The starting design is a 115-residue nanobody against a polyketide cyclase from Streptomyces, and the prediction finds no settled place for it on that target. Nothing here is measured in a lab: the structures and the effect of each change are all computed. Numbering runs sequentially along each chain, without an antibody scheme.

Target: MIPVNDKPLSKRTPEEVYASHGAALMAEDLDALAANFAEDAVIITPAGVRHGKDGARQNFTQLFSDLPQAEWDMKTTLFGGEILFLEWSATSAENNATHGVDTFVIRDGLIQAQTVRYALTPKSR

Starting design: QLQLVESGGGLVQAGGSMRLSCAASRNIELFWVGWHRQAPGKQRELVAKIYDDKTTYADSVKGRFTISRDNTKNTVYLQMNSLKVEDTAVYYCAATDVSSLRTYWGQGTQVTVSS

Predicted starting complex, target first:
């Protein structure tokens, strides 16, 4: 569960939104993850474009299928105004992920856009 | 910076019990904290983790191992019951900061389960 303080969601800084995202990611809590996305958010992966909270749920459902209970290694985390750039890798029981790259646009206390790309390598190797 | 110091490992007979402790150098309330293990020739695997009231266990330890935490002591525990030879490994305490997803690791403590 992500702690919800007295602060309204719209007043969160990009850093606060990212912290909420990280806690939800570790919990694999789809509802908590979706709550951080704007209703009209745009989410882009190599597989296509998805929208809003339902789009987020779809993408994170796939992520947790690929990388269940992942151990995250955030190699780069850079905030530039409303933009967050991430480089990461992950290990899990099913697959490892390499060359993870995300860009988030975070405005008004919500994720307005996300791009994400990573490469999967099966663990059995 | 966060430092983690494990204690409680050692030699135990199969079927026995052991409790591992992990002392953190500061408050860990906003961390996912847990235990991983690495047996010889194998990759490190998650054993258990806890954040707030949420816990996760590896299937191989469910029902035998219990993770808990005491935020007033900045300490995480792993109670290991019904130990098997297959539980022999180096056990590492880990803490992941939810605000950065940075993970801090302890030095590891050896657990050896003899038949």
């Amino acid at each position: 569960m992500i702690p919800v303080n007295d602060k309204p969601l719209s007043k969160r800084t990009p850093e606060e939104v990212y912290a909420s995202h990280g806690a939800a990611l570790m919990a694999e809590d789809l509802d908590a993850l979706a709550a951080n996305f704007a209703e009209d958010a745009v989410i882009i992966t190599p597989a296509g474009v998805r929208h809003g909270k339902d789009g987020a749920r779809q993408n994170f459902t796939q992520l947790f299928s690929d990388l269940p209970q992942a151990e995250w290694d955030m190699k780069t985390t850079l905030f530039g105004g409303e933009i967050l750039f991430l480089e990461w890798s992950a290990t899990s029981a099913e697959n490892n992920a390499t060359h993870g790259v995300d860009t988030f646009v975070i405005r008004d206390g919500l994720i307005q856009a996300q791009t994400v790309r990573y490469a999967l390598t099966p663990k059995s190797r | 910076q966060l430092q983690l110091v494990e204690s409680g490992g050692g030699l135990v007979q199969a079927g026995g019990s052991m409790r591992l402790s992990c002392a953190a150098s500061r408050n860990i309330e906003l961390f996912w904290v847990g235990w991983h293990r690495q047996a010889p020739g194998k990759q490190r695997e998650l054993v258990a983790k806890i954040y707030d009231d949420k816990t996760t266990y590896a299937d191989s330890v469910k029902g035998r191992f219990t993770i808990s935490r005491d935020n007033t002591k900045n300490t995480v525990y792993l109670q290991m019951n019904s130990l098997k030879v297959e539980d022999t490994a180096v056990y590492y305490c880990a803490a992941t900061d939810v605000s950065s997803l940075r993970t801090y690791w302890g030095q590891g403590t050896q657990v050896t389960v003899s038949s």

The first design makes V98L in CDR3, where Val98 has no contacts that can be trusted. Basically, V98L pushes predicted binding downward. Neither version is reliably placed, so there is no structural explanation to offer.

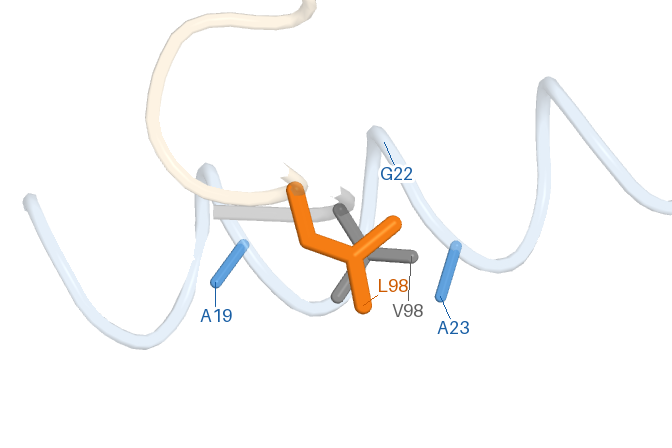
V98L near target Ala19, Gly22 and Ala23, with the old side chain gray, the new one orange and target residues blue. Dashes in these pictures mark polar contacts in a single prediction; the description keeps to bonds found in a majority of the models.

Back on the starting design, W32F/K54Y/S100N changes a residue in each CDR, none with assignable contacts. What it produces is tighter predicted binding, and it becomes the running best. The binder now has a defined position: its Phe32 rests on helical target residues Met26 and Ala27, its Tyr54 lies against target Ala27 and hydrogen-bonds to Asp29, and its Asn100 grazes target Tyr18 and Met74. Aromatic rings plausibly suit this alanine-rich surface, though no single change can take the credit.

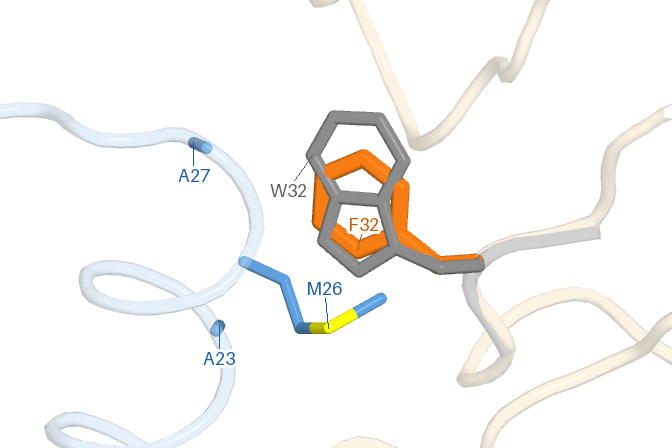
W32F beside target Ala23, Met26 and Ala27.

V98L comes up again on this new background, where binder Val98 sits against target Ala23. Incorporating it is expected to reduce affinity sharply. The binder loses its defined position, perhaps because the longer side chain fits poorly in this particular arrangement.

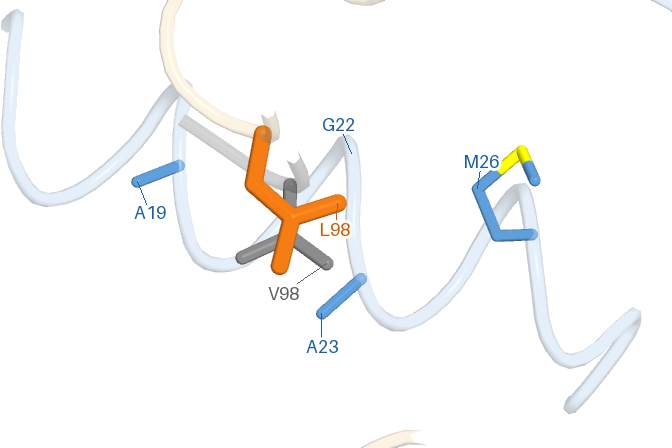
V98L beside target Ala19, Gly22, Ala23 and Met26.

L101I alters a CDR3 leucine that nestles against target Gly22, Met26 and Met74. The modelled complex binds far less tightly than the running best, and its geometry becomes uncertain. Isoleucine is just as greasy but branches closer to the backbone, which suggests that shape matters here.

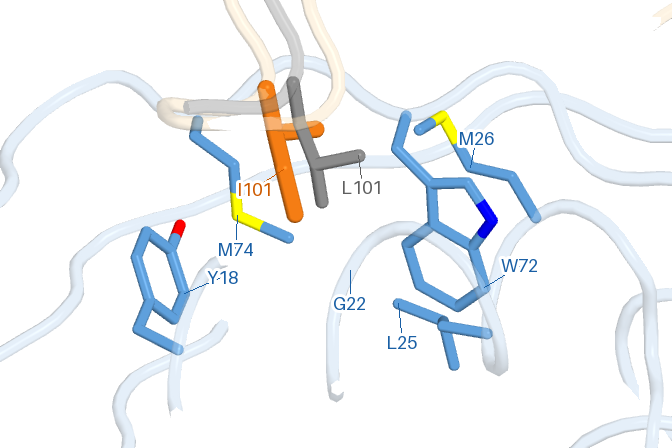
L101I among target Tyr18, Gly22, Met26 and Met74.

T56V/V98L changes CDR2 Thr56, which leans on target Gln69, along with Val98, which meets target Ala23. The computed verdict is an improved binder, and both changes carry forward. Binder Val56 only brushes target Ala27 and Gln69, while Leu98 keeps the Ala23 contact. Binder Phe32 and Tyr54 now reach that alanine too, although framework Gln43 loses a hydrogen bond to target Lys123. Since V98L alone does badly on the same background, Val56 may allow a seating that accommodates leucine.

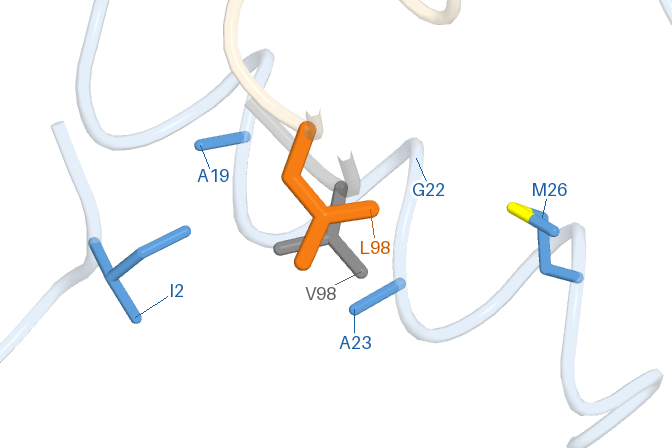
V98L with target Ile2, Ala19, Gly22, Ala23 and Met26.

Y54K/L98V restores two starting residues, replacing the tyrosine that covers target Ala23, Ala27 and Asp29 and the leucine on Ala23. With these changes, the complex is predicted to form much less readily. Binder Lys54 makes a salt bridge to Asp29, Val98 still touches Ala23, and Val56 settles onto target Gln69. A charge pair may be a poor trade for a ring covering the helix, but the two reversions are not separated here.

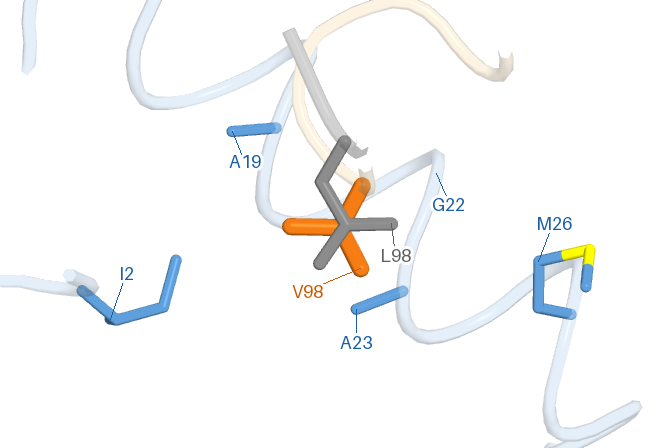
L98V near target Ile2, Ala19, Gly22, Ala23 and Met26.

L30W/L98A/L101Q replaces three binder leucines: Leu30 in CDR1 has no steady partner, Leu98 touches target Ala23, and Leu101 touches target Gly22 and Met74. Basically, this pushes predicted binding far downward, leaving no dependable placement. Shrinking one CDR3 leucine and making the other polar probably strips away hydrophobic contact, and the tryptophan could contribute as well.

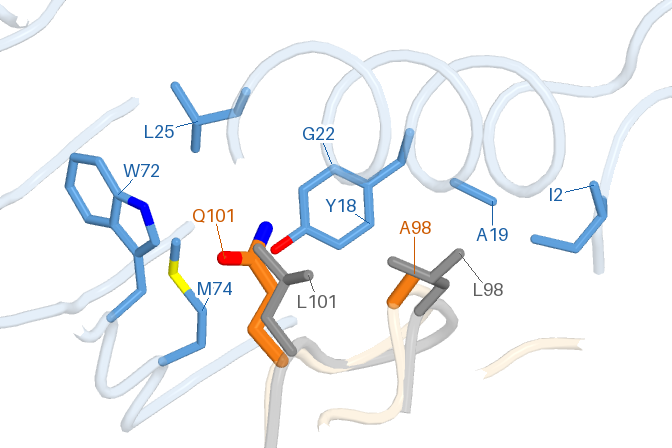
L101Q and L98A laid onto the earlier design's pose, near target Tyr18, Ala19, Gly22 and Met74.

T96W swaps the small CDR3 threonine lying against target Met26 for the largest side chain. What it produces is much weaker modelled binding. No contacts can be trusted afterward, and the likely reason is that an indole ring has too little room there.

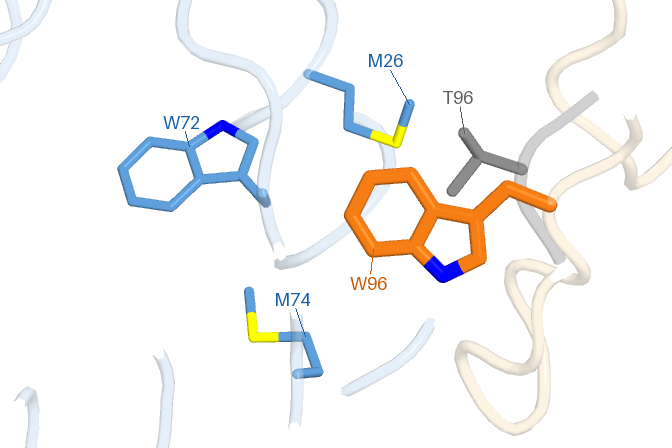
T96W beside target Met26, Trp72 and Met74.

Y54M/L98R changes binder Tyr54, spread over target Ala23, Ala27 and Asp29, and binder Leu98, also on Ala23. Incorporating the pair is predicted to cut affinity heavily, and the binder no longer docks convincingly. Methionine lacks the ring and hydroxyl, while arginine brings charge to a nonpolar patch, so either could be responsible.

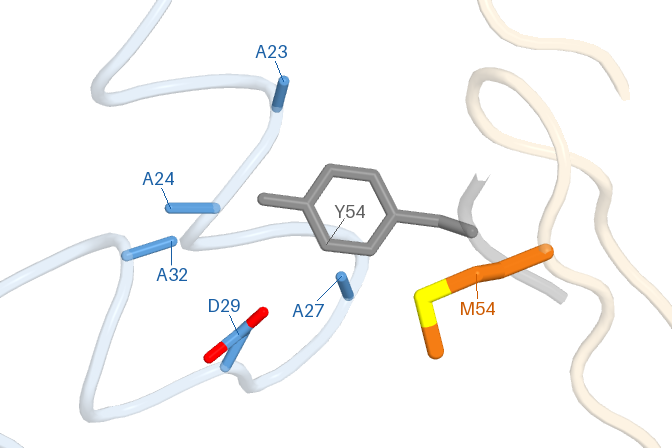
Y54M near target Ala23, Ala24, Ala27, Asp29 and Ala32.

In L30I/Y51L/L98N, the outgoing Leu30 has no stable contact, while CDR2 Tyr51 and CDR3 Leu98 both press on target Ala23. The computed complex binds far less tightly than the running best. Its arrangement is unresolved, but disturbing two side chains around the same alanine is a plausible cause.

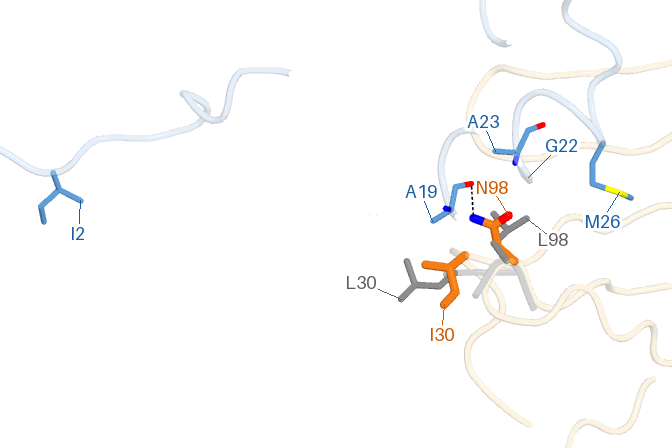
L98N and L30I with target Ile2, Ala19, Gly22, Ala23 and Met26.

T55I changes a CDR2 threonine that makes no lasting contact with the target. The verdict is a better predicted binder, which becomes the running best. Ile55 makes no lasting contact either, so the contacts do not explain the gain.

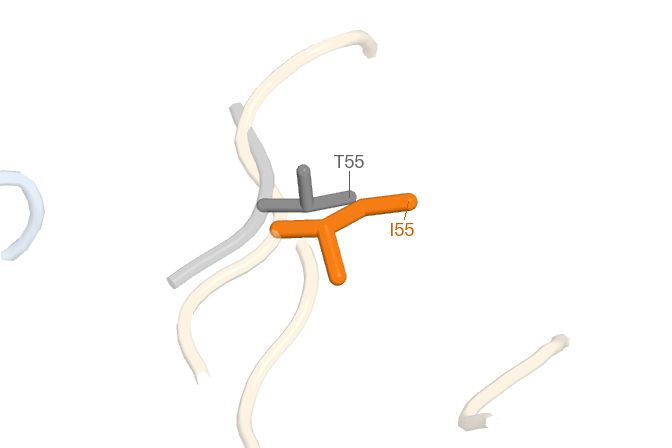
T55I, with no target residue close enough to draw.

Y51V/Y54N replaces two CDR2 tyrosines: Tyr51 on target Ala23, and Tyr54, which now lies on target Ala27 and hydrogen-bonds to Asp29. After the swap, the complex is expected to form far less readily, and it has no clear geometry. The smaller side chains presumably cannot cover the helix as the rings do.

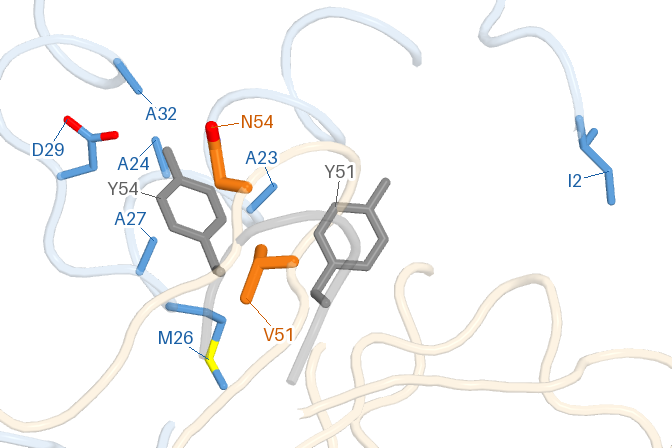
Y54N and Y51V near target Ile2, Ala23, Ala27 and Asp29.

L98V/N100T changes binder Leu98, on target Ala23, and binder Asn100, which skims target Tyr18, Met74 and Thr77. Basically, the pair pushes computed binding downward. Val98 retains Ala23, Thr100 skims only Met74, and binder Leu101 trades target Tyr18 for Met26. That hints at a less favorable seating of CDR3, which either change might cause.

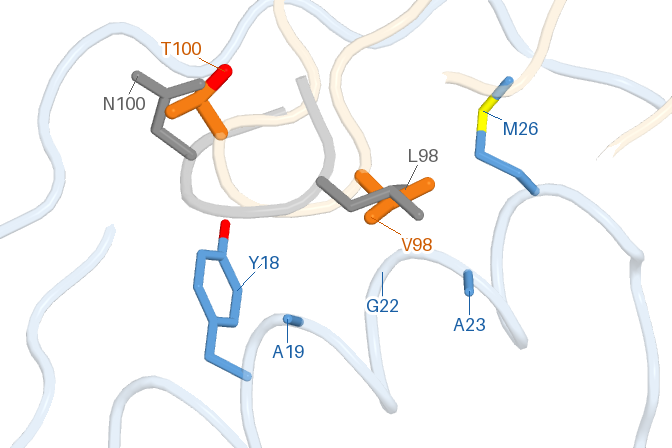
L98V and N100T beside target Tyr18, Ala19, Gly22, Ala23 and Met26.

F32I/D52W/T96I involves binder Phe32, which spans target Ala23, Met26 and Ala27, binder Asp52, which has no steady partner, and binder Thr96, also on Met26. What it produces is far weaker predicted binding, with no reliable placement. Reshaping two contacts around Met26 may be the trouble, though the added tryptophan cannot be ruled out.

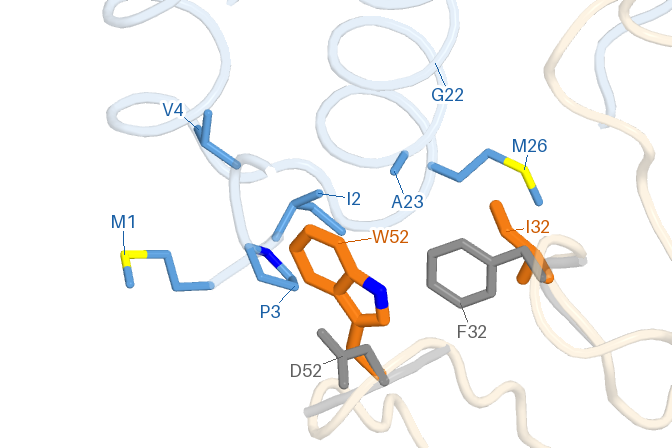
D52W and F32I laid onto the earlier design's pose, near target Ile2, Pro3, Ala23 and Met26.

L30D puts a negative charge in CDR1, where Leu30 has no consistent target contact. Incorporating it is predicted to boost affinity, and it is kept. Asp30 finds no consistent partner either, but binder Lys49 gains packing against target Met26. Any benefit therefore looks indirect, possibly through a small shift in the loops.

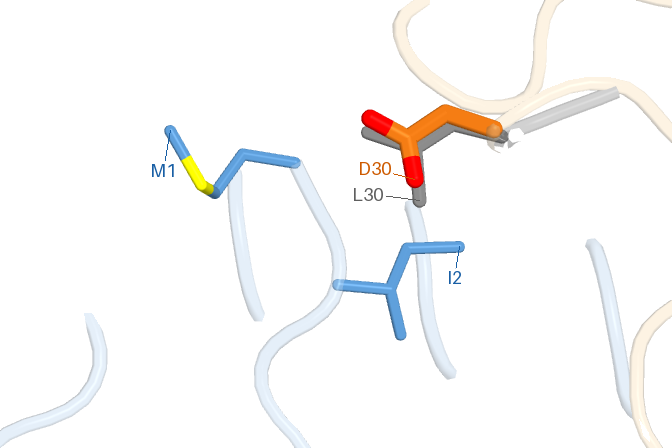
L30D near target Met1 and Ile2.

K49W replaces that CDR2 lysine, which lies along target Met26 and hydrogen-bonds to both its backbone and target Gln69. The modelled complex binds much less tightly than the running best and loses its defined arrangement. A rigid, bulky indole probably cannot reproduce the reach and hydrogen bonding of lysine.

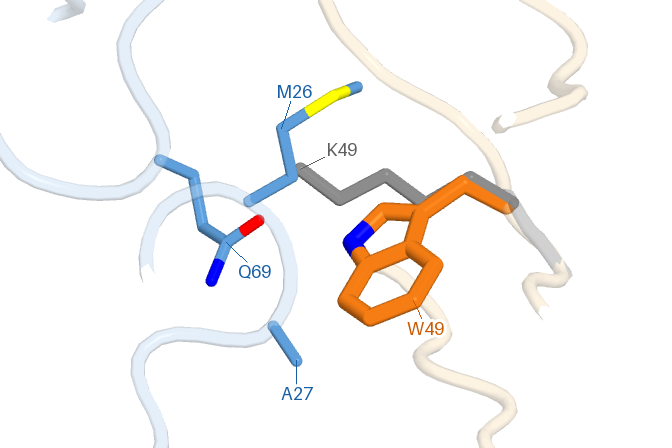
K49W laid onto the earlier design's pose, beside target Met26, Ala27 and Gln69.

The best design overall carries L30D/W32F/K54Y/T55I/T56V/V98L/S100N. It is predicted to bind far better than the start, with a confidently modelled interface.

Final design: QLQLVESGGGLVQAGGSMRLSCAASRNIEDFFVGWHRQAPGKQRELVAKIYDDYIVYADSVKGRFTISRDNTKNTVYLQMNSLKVEDTAVYYCAATDLSNLRTYWGQGTQVTVSS

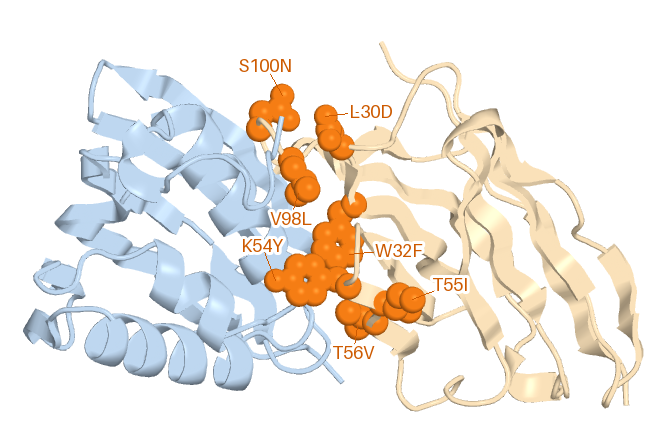
The whole final complex, with the target pale blue, the binder pale orange and side chains that differ from the start as orange spheres.

For this target, the predictions favor covering the helical patch at Ala23, Met26 and Ala27 with aromatic and nonpolar side chains. On the binder, that means Phe32 across the patch, Tyr51 and Leu98 on Ala23, and Tyr54 adding a hydrogen bond to target Asp29. Around Met26, they favor a small binder residue such as Thr96 and the flexible hydrogen-bond donor Lys49, while binder Leu101 fits against target Tyr18, Gly22 and Met74. The framework adds contacts that no change tests directly: Arg44 forms a salt bridge with target Glu71, Trp105 rests on the same glutamate, and Leu46 and Gln43 meet target Gln69 and Lys123, respectively.

The predictions also prefer binder Asp30 and Ile55 despite their lack of steady contacts, and V98L comes out ahead only alongside T56V. They disfavor tryptophan at binder positions 49 and 96, isoleucine at 101, and combinations that remove the interface rings or put small, polar or charged residues in place of the CDR3 leucines.